Side-chain replacements in a minibinder against YqjI

The target is the transcriptional regulator YqjI from Bacillota, possibly a single domain of it.

Target sequence: MAKKSFYKIEMLFLKILEKEDCYGYQLTQSIQDITNGQIKIAEGTMYPILYKLQDQGYISDRQVKVGKRQTRVYYHLEPAGKEYLSQLTHDYYQMVNYPSHAVQ

Starting binder sequence: MSLVDKVFKKLGEISENDPEFEEDALMIAAHIANLSKQMNEEELKEKVLEILKEFRSEHPDIEKVIKFVEQ

Here is the predicted structure of the unmutated complex.
Amino acid sequence: MAKKSFYKIEMLFLKILEKEDCYGYQLTQSIQDITNGQIKIAEGTMYPILYKLQDQGYISDRQVKVGKRQTRVYYHLEPAGKEYLSQLTHDYYQMVNYPSHAVQ
Amino acid sequence: MSLVDKVFKKLGEISENDPEFEEDALMIAAHIANLSKQMNEEELKEKVLEILKEFRSEHPDIEKVIKFVEQ
Repeated sequence: MAKKSFYKIEMLFLKILEKEDCYGYQLTQSIQDITNGQIKIAEGTMYPILYKLQDQGYISDRQVKVGKRQTRVYYHLEPAGKEYLSQLTHDYYQMVNYPSHAVQ
Repeated sequence: MSLVDKVFKKLGEISENDPEFEEDALMIAAHIANLSKQMNEEELKEKVLEILKEFRSEHPDIEKVIKFVEQ
């Protein structure tokens, strides 16, 4: 709760997936683009977040054949995940629109 | 180079040397990127400082970014 002014990391992933299903590389690239190419998310950071969202039922995966010997794992935003994203977005803009100043 | 680009570069440099900061760096950068669509650079500078100061107790290297912005 101490960091309510922060844009939660889950919000990044869910907003990207709201636009289209993505595999890992596409997610990495989209996140890098948001930071003007300056911050590249490591797979060791990204996949634990995706697994957590999946475990919570917010996203799902599916395997898609690419060529003859490779599969890609595409992630998909589930209805519960859309609801969670809506809540995250609401909470975020509540903080942005209510400047922190104490009533004294 | 814009204030936003310089701040993102500094955050990226810190996160490369401190993987535990990477999530917070991404959250800070995403927040700043969103705010930059809504305000001019003068207004944004004040907000950027507010955001960075919320992280200074957990990530001492943030102080380097704050000092850079205050120049």

Every structure here is computed, and every statement about binding is inferred from those models, not measured.

The first mutant, F8Y+S15V, is predicted to bind about as well as the parent sequence, meaning the best design so far, which changes only when a mutant improves on it. In the binder's first helix, tyrosine lies against target T35, N36 and Q38 just as phenylalanine does, so the added hydroxyl seems to offer little. Valine gives up only a glancing contact with target I39.

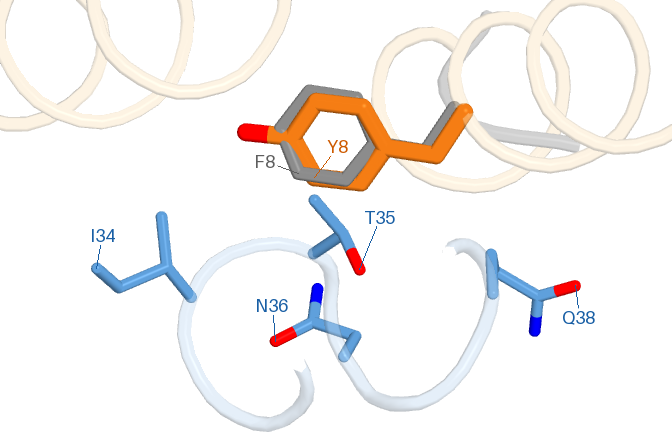
F8Y is shown near target T35, N36 and Q38, with the old side chain gray, the new one orange and target residues blue. Throughout, dashed lines are the polar contacts of just the one model drawn; the text counts only contacts that most of the models share.

E22G+E58D is expected to hurt binding. Binder E22, in helix 2, rests against target I41 and A42 and hydrogen bonds to T45 and the A42 backbone; glycine, lacking a side chain, keeps none of this. The shorter aspartate at 58 also loses a salt bridge to target K3. Either loss could contribute.

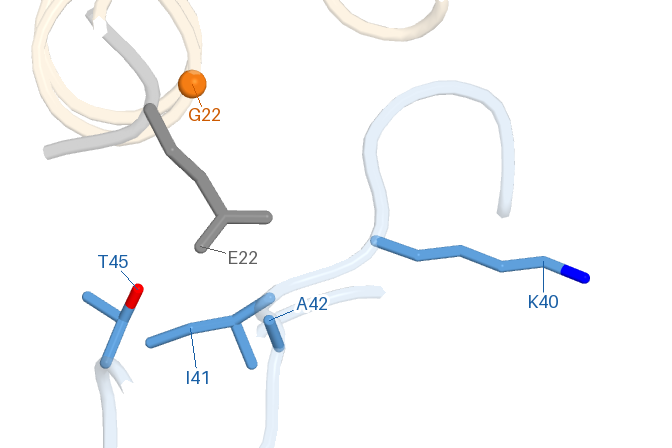
E22G is shown beside target I41, A42 and T45.

M27L+A30I is predicted to bind worse. Leucine keeps methionine's contacts with target K8 and I9 and adds Y7, while isoleucine meets target Y7 and L12 as alanine does. However, binder A29 leaves target T35, and binder N34 loses its hydrogen bond to target Y93. The branched side chains may shift how helix 2 sits.

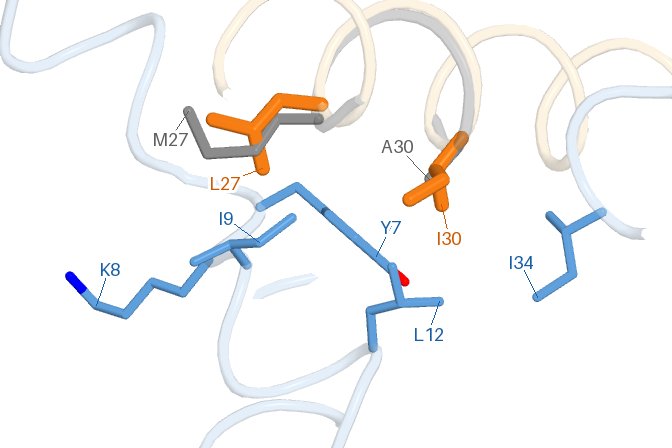
M27L+A30I is shown among target Y7, K8, I9 and L12.

M27V+F55Y is expected to help, and it becomes the parent sequence. The compact valine keeps target I9 and trades K8 for Y7. In helix 3, tyrosine reaches target S5 where phenylalanine has no lasting contact, and neighboring binder E54 gains target K4. A closer nonpolar fit at 27 or a hydroxyl facing the polar loop could explain the gain.

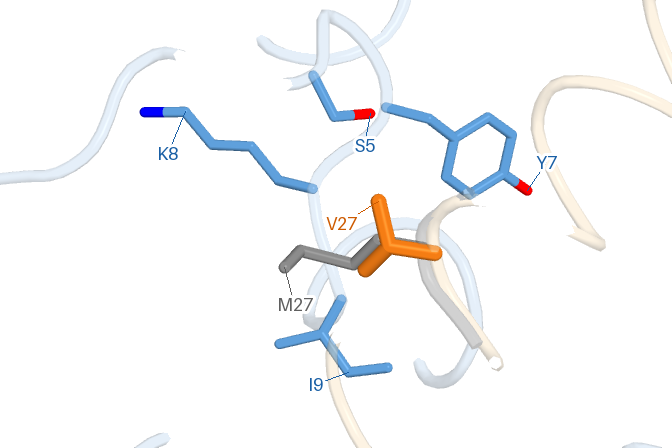
M27V is shown with target S5, Y7, K8 and I9.

E22D+L35V is expected to make little difference. Aspartate keeps the carboxylate and the hydrogen bond to target T45 but, being one carbon shorter, no longer reaches I41 or A42. Position 35 only grazes target Y92 with either residue. The surviving hydrogen bond may be why the shorter acid is tolerated.

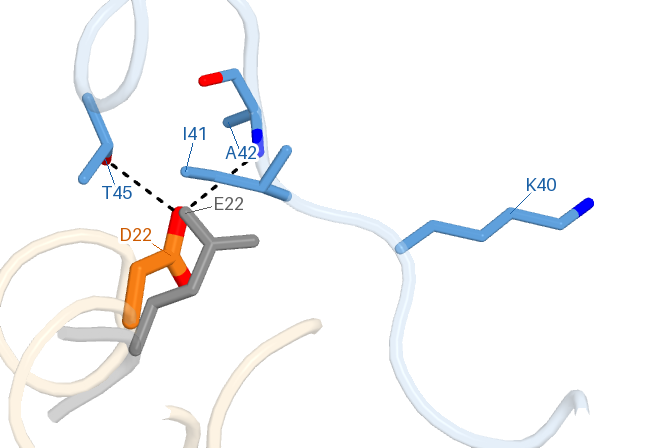
E22D is shown next to target I41, A42 and T45.

F8R+E22K is predicted to bind far worse. This mutant cannot be placed reliably on the target, so its contacts are unknown. Arginine puts a charge where a ring lay against target T35, N36 and Q38, and lysine's amino group cannot accept hydrogen bonds as glutamate does. Two anchors are plausibly lost together.

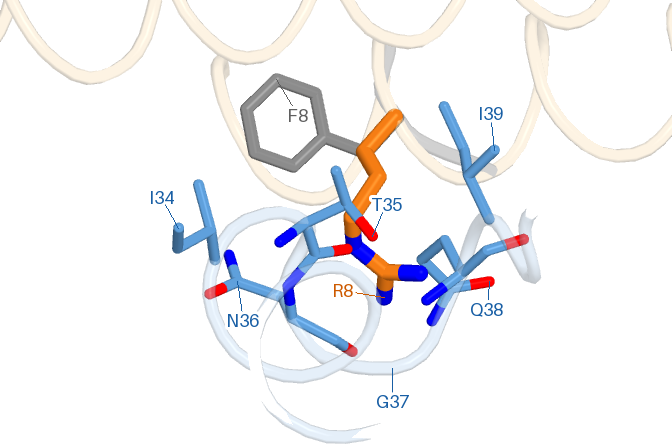
F8R is overlaid on the parent's pose near target T35, N36 and Q38.

A25W+L26H is expected to hurt greatly, again with no dependable model of the complex. In the parent, binder L26 sits among target I9, I39 and I41, a nonpolar patch likely to suit polar histidine poorly. Binder A25 only brushes target I39, but there may be no room for tryptophan.

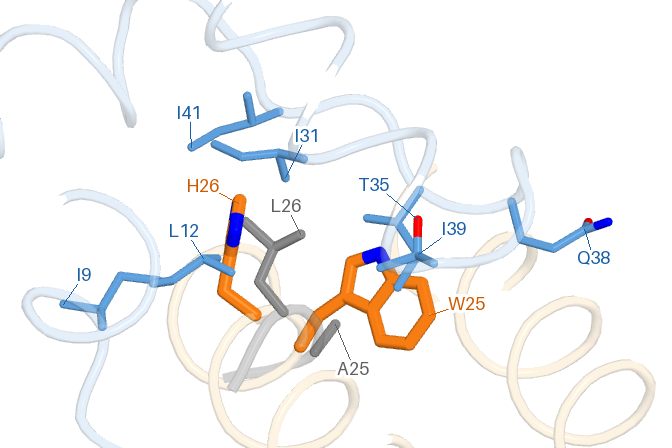
A25W+L26H is overlaid on the parent's pose among target I9, I39 and I41.

For V4H+F8L, the prediction is worse binding. Histidine turns a faint contact with target N36 into a hydrogen bond, and leucine keeps all of phenylalanine's partners, yet binder N34 loses its bond to target Y93. Leucine may cover the surface less well than a flat ring, though the local contacts do not show this.

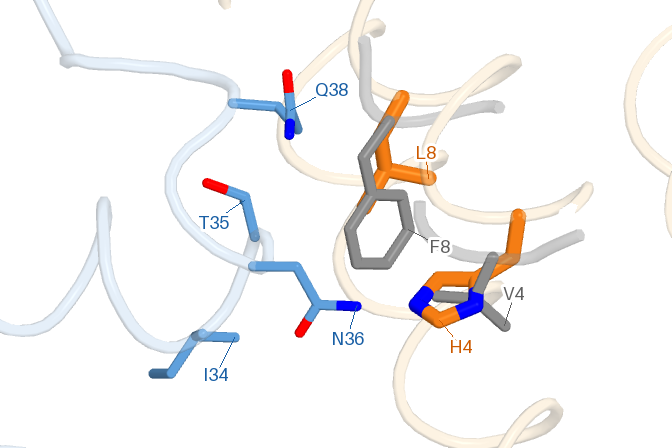
V4H+F8L is shown beside target T35, N36 and Q38.

K9R+E58A leaves predicted binding about the same. Arginine settles against target Q38, which lysine hardly reaches, and binder Y55 gains target K3. Binder E58 already lacks its original salt bridge in this parent, which may be why it can be trimmed to alanine.

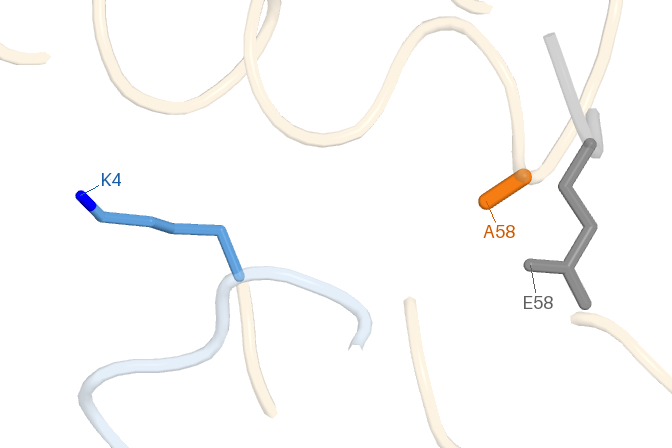
E58A is shown with target K4.

G12I+E54D is predicted to bind much worse. Isoleucine presses against target Q38 and I39, which glycine only skims, and binder D5 switches its hydrogen bond from target N36 to Q38. The added bulk may displace helix 1. Meanwhile, the shorter acid at 54 nearly loses touch with target K4.

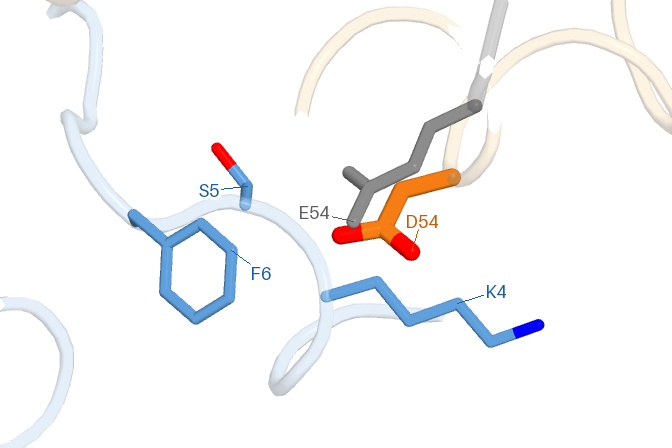
E54D is shown near target K4, S5 and F6.

N34F+L35V is expected to hurt. Phenylalanine lies against target Y7, Y92 and Y93, and valine against Y92, but asparagine's hydrogen bonds to Y92 and Y93 disappear. Since L35V is tolerated alongside E22D, suspicion falls on N34F: these tyrosines seem to favor a polar partner over another ring.

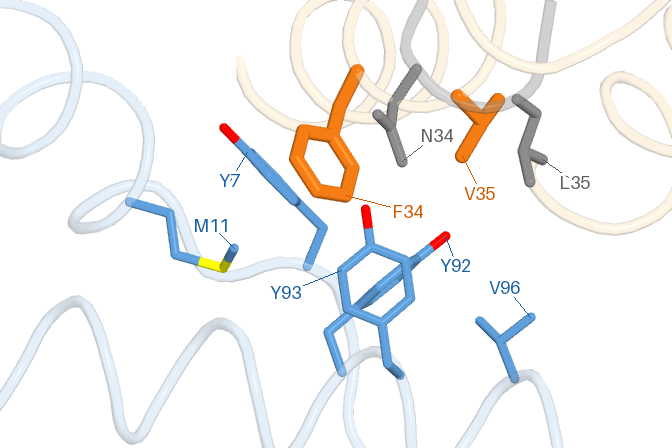
N34F+L35V is shown among target Y7, Y92, Y93 and V96.

With E23F+A30L, binding is predicted to be far worse. Both side chains reach more of the target: position 23 adds T45 and I49 to I9, and position 30 adds L12 and I34 to Y7. Yet binder F8 loses target N36, binder E22 no longer rests on target A42, and binder N34 loses its bond to target Y93. New bulk apparently comes at the expense of existing anchors.

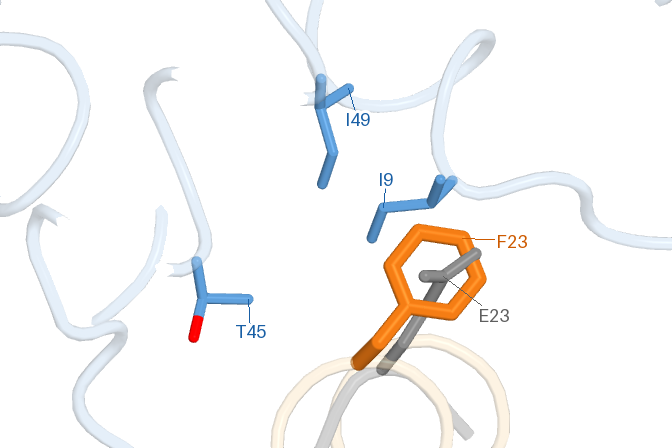
E23F is shown with target I9, T45 and I49.

E22Y+V27M is expected to hurt severely. Tyrosine exchanges glutamate's hydrogen bonds to target A42 and T45 for bonds to the backbone of K40 and I41, and the restored methionine regains target K8. Elsewhere, binder L26 slips off target I41 and binder N34 loses its bond to target Y93, suggesting that the larger pair reseats helix 2.

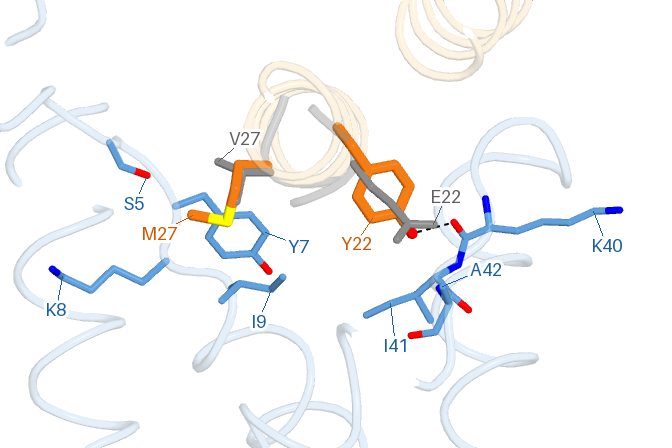
E22Y+V27M is shown near target Y7, K8, I9, K40, I41 and A42.

The mutant E22D+A29M is predicted to bind worse. Aspartate now scarcely reaches target T45. Methionine keeps alanine's contact with target T35 and extends to Q38 and I39, while binder F8 loses target Q38 and binder L26 loses target I39 and I41. Given that E22D is tolerated with L35V, methionine may be crowding out its neighbors.

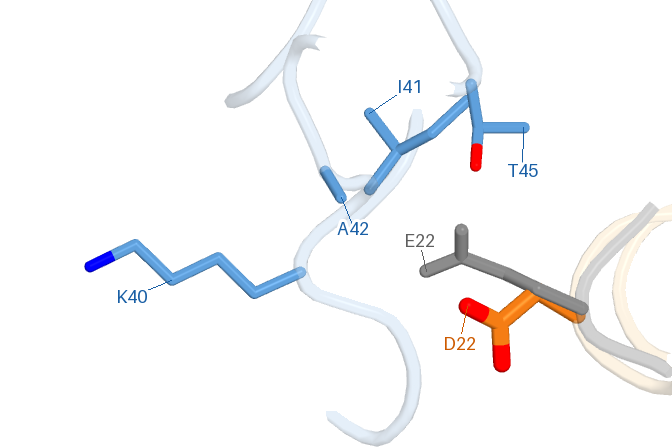
E22D is shown against target K40, I41, A42 and T45.

Combining E23K+N34H is expected to hurt. Lysine touches target I9 as glutamate does, although the charge is reversed. Histidine stays against target Y92 and Y93 but makes neither of asparagine's hydrogen bonds, so polarity alone may not suffice at 34 without suitable geometry.

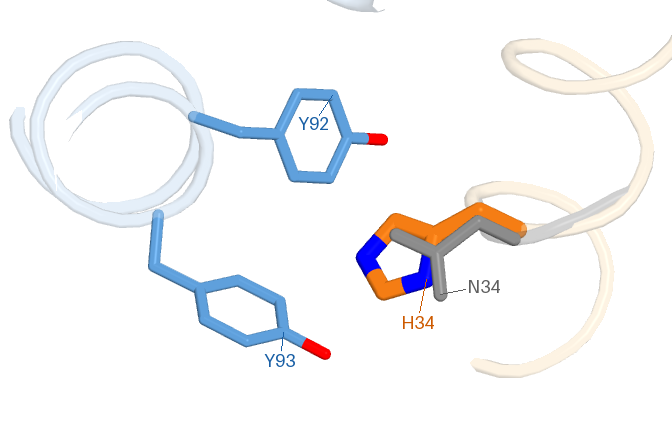
N34H is shown beside target Y92 and Y93.

F8Y+K9L is predicted to bind worse than the parent sequence. Tyrosine keeps target T35 and Q38 but loses N36, and leucine, like lysine, only grazes Q38. F8Y is tolerated in the first mutant, so removing a charge at 9 may matter, but the contacts do not settle the cause.

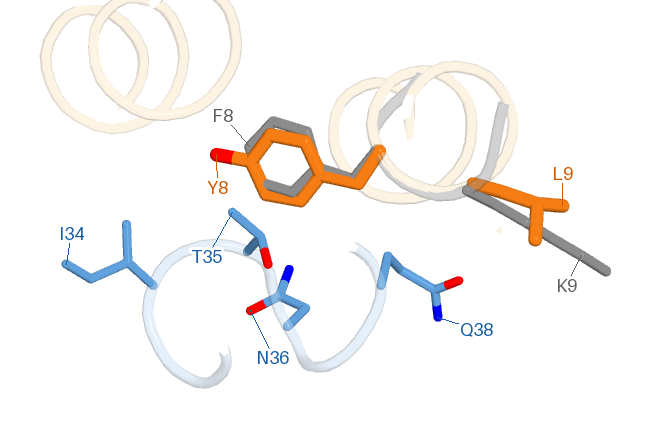
F8Y+K9L is shown near target T35, N36 and Q38.

L3F+K67E is predicted to bind better, and both replacements pass into the parent sequence. Neither position 3 in helix 1 nor position 67 in helix 4 makes lasting contact with the target, before or after. The contacts therefore offer no explanation; an effect on the binder's own packing or overall charge is possible.

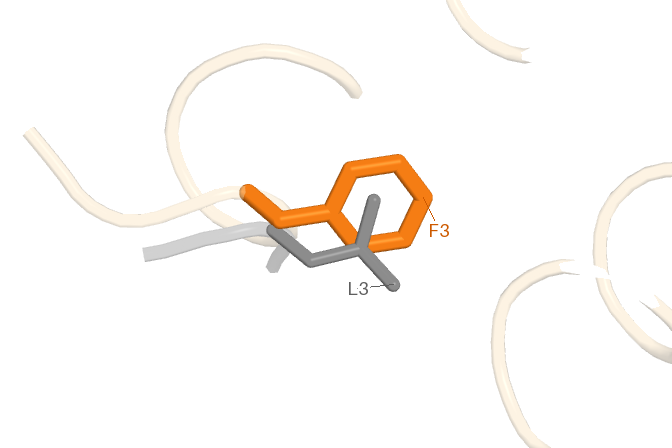
L3F is shown with no target residue close enough to draw.

F8L+E23A is expected to hurt binding. Leucine again retains target T35, N36 and Q38, while alanine largely gives up glutamate's contact with target I9. Both mutants carrying F8L fare worse, hinting at a preference for the ring, although neither tests it alone.

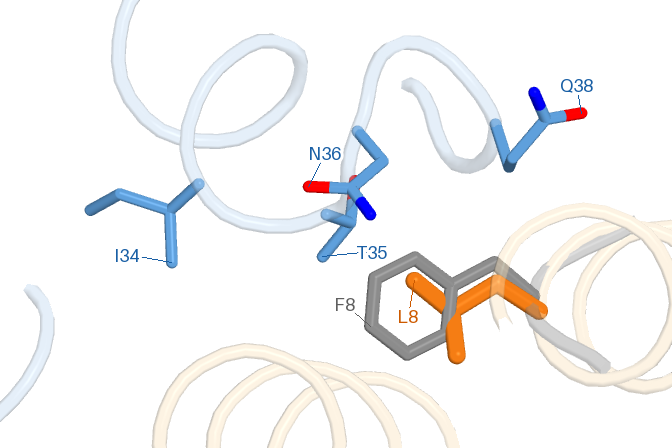
F8L is shown with target I34, T35, N36 and Q38.

H31I+N34V is predicted to bind far worse. Isoleucine stays against target Y7 and Y92 but loses histidine's contact with S5 and its hydrogen bond to Y92. Valine at 34 makes no lasting contact at all. The hydrogen bonds from both positions to the target tyrosines are gone, which probably accounts for the large decline.

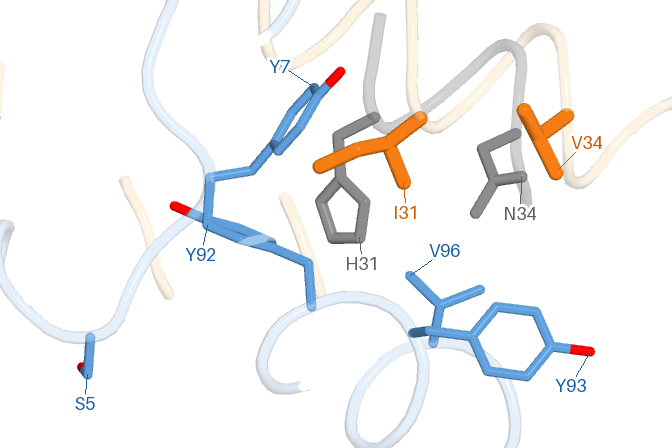
H31I+N34V is shown among target S5, Y7, Y92 and Y93.

The best design overall carries M27V+F55Y and L3F+K67E. It is predicted to bind far better than the starting binder, and its interface is modelled with confidence.

Final binder sequence: MSFVDKVFKKLGEISENDPEFEEDALVIAAHIANLSKQMNEEELKEKVLEILKEYRSEHPDIEKVIEFVEQ

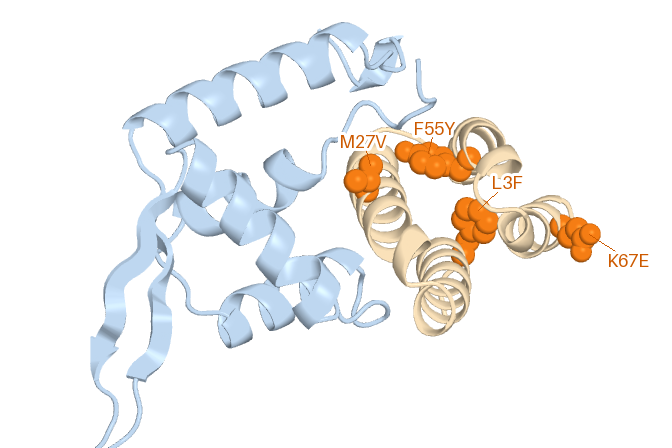
The final complex is shown with the target pale blue, the binder pale orange and the side chains that differ from the start as orange spheres.

Against YqjI, the predictions favor a binder whose second helix has a compact nonpolar middle and hydrogen bonds at both ends. At one end, an acid at 22 engages target T45, with glutamate also reaching the A42 backbone. At the other, binder H31 and N34 bond to target Y92, and N34 also to Y93. Between them, binder E23, L26 and V27 cover target I9, with L26 extending to I39 and I41, and alanines at 29 and 30 fit against target T35 and Y7.

On the flanks, the models favor an aromatic ring at binder position 8 against target T35, N36 and Q38, and they retain binder D5 bonded to target N36 and binder Y55 beside target K4. Binder F3 and E67 are favored as a pair despite lying outside the interface. Although paired replacements leave individual effects uncertain, the predictions argue against bulk at binder positions 12, 25, 29 and 30, a polar residue at 26, loss of the acid at 22, and trading the hydrogen bonds at 31 and 34 for nonpolar contact.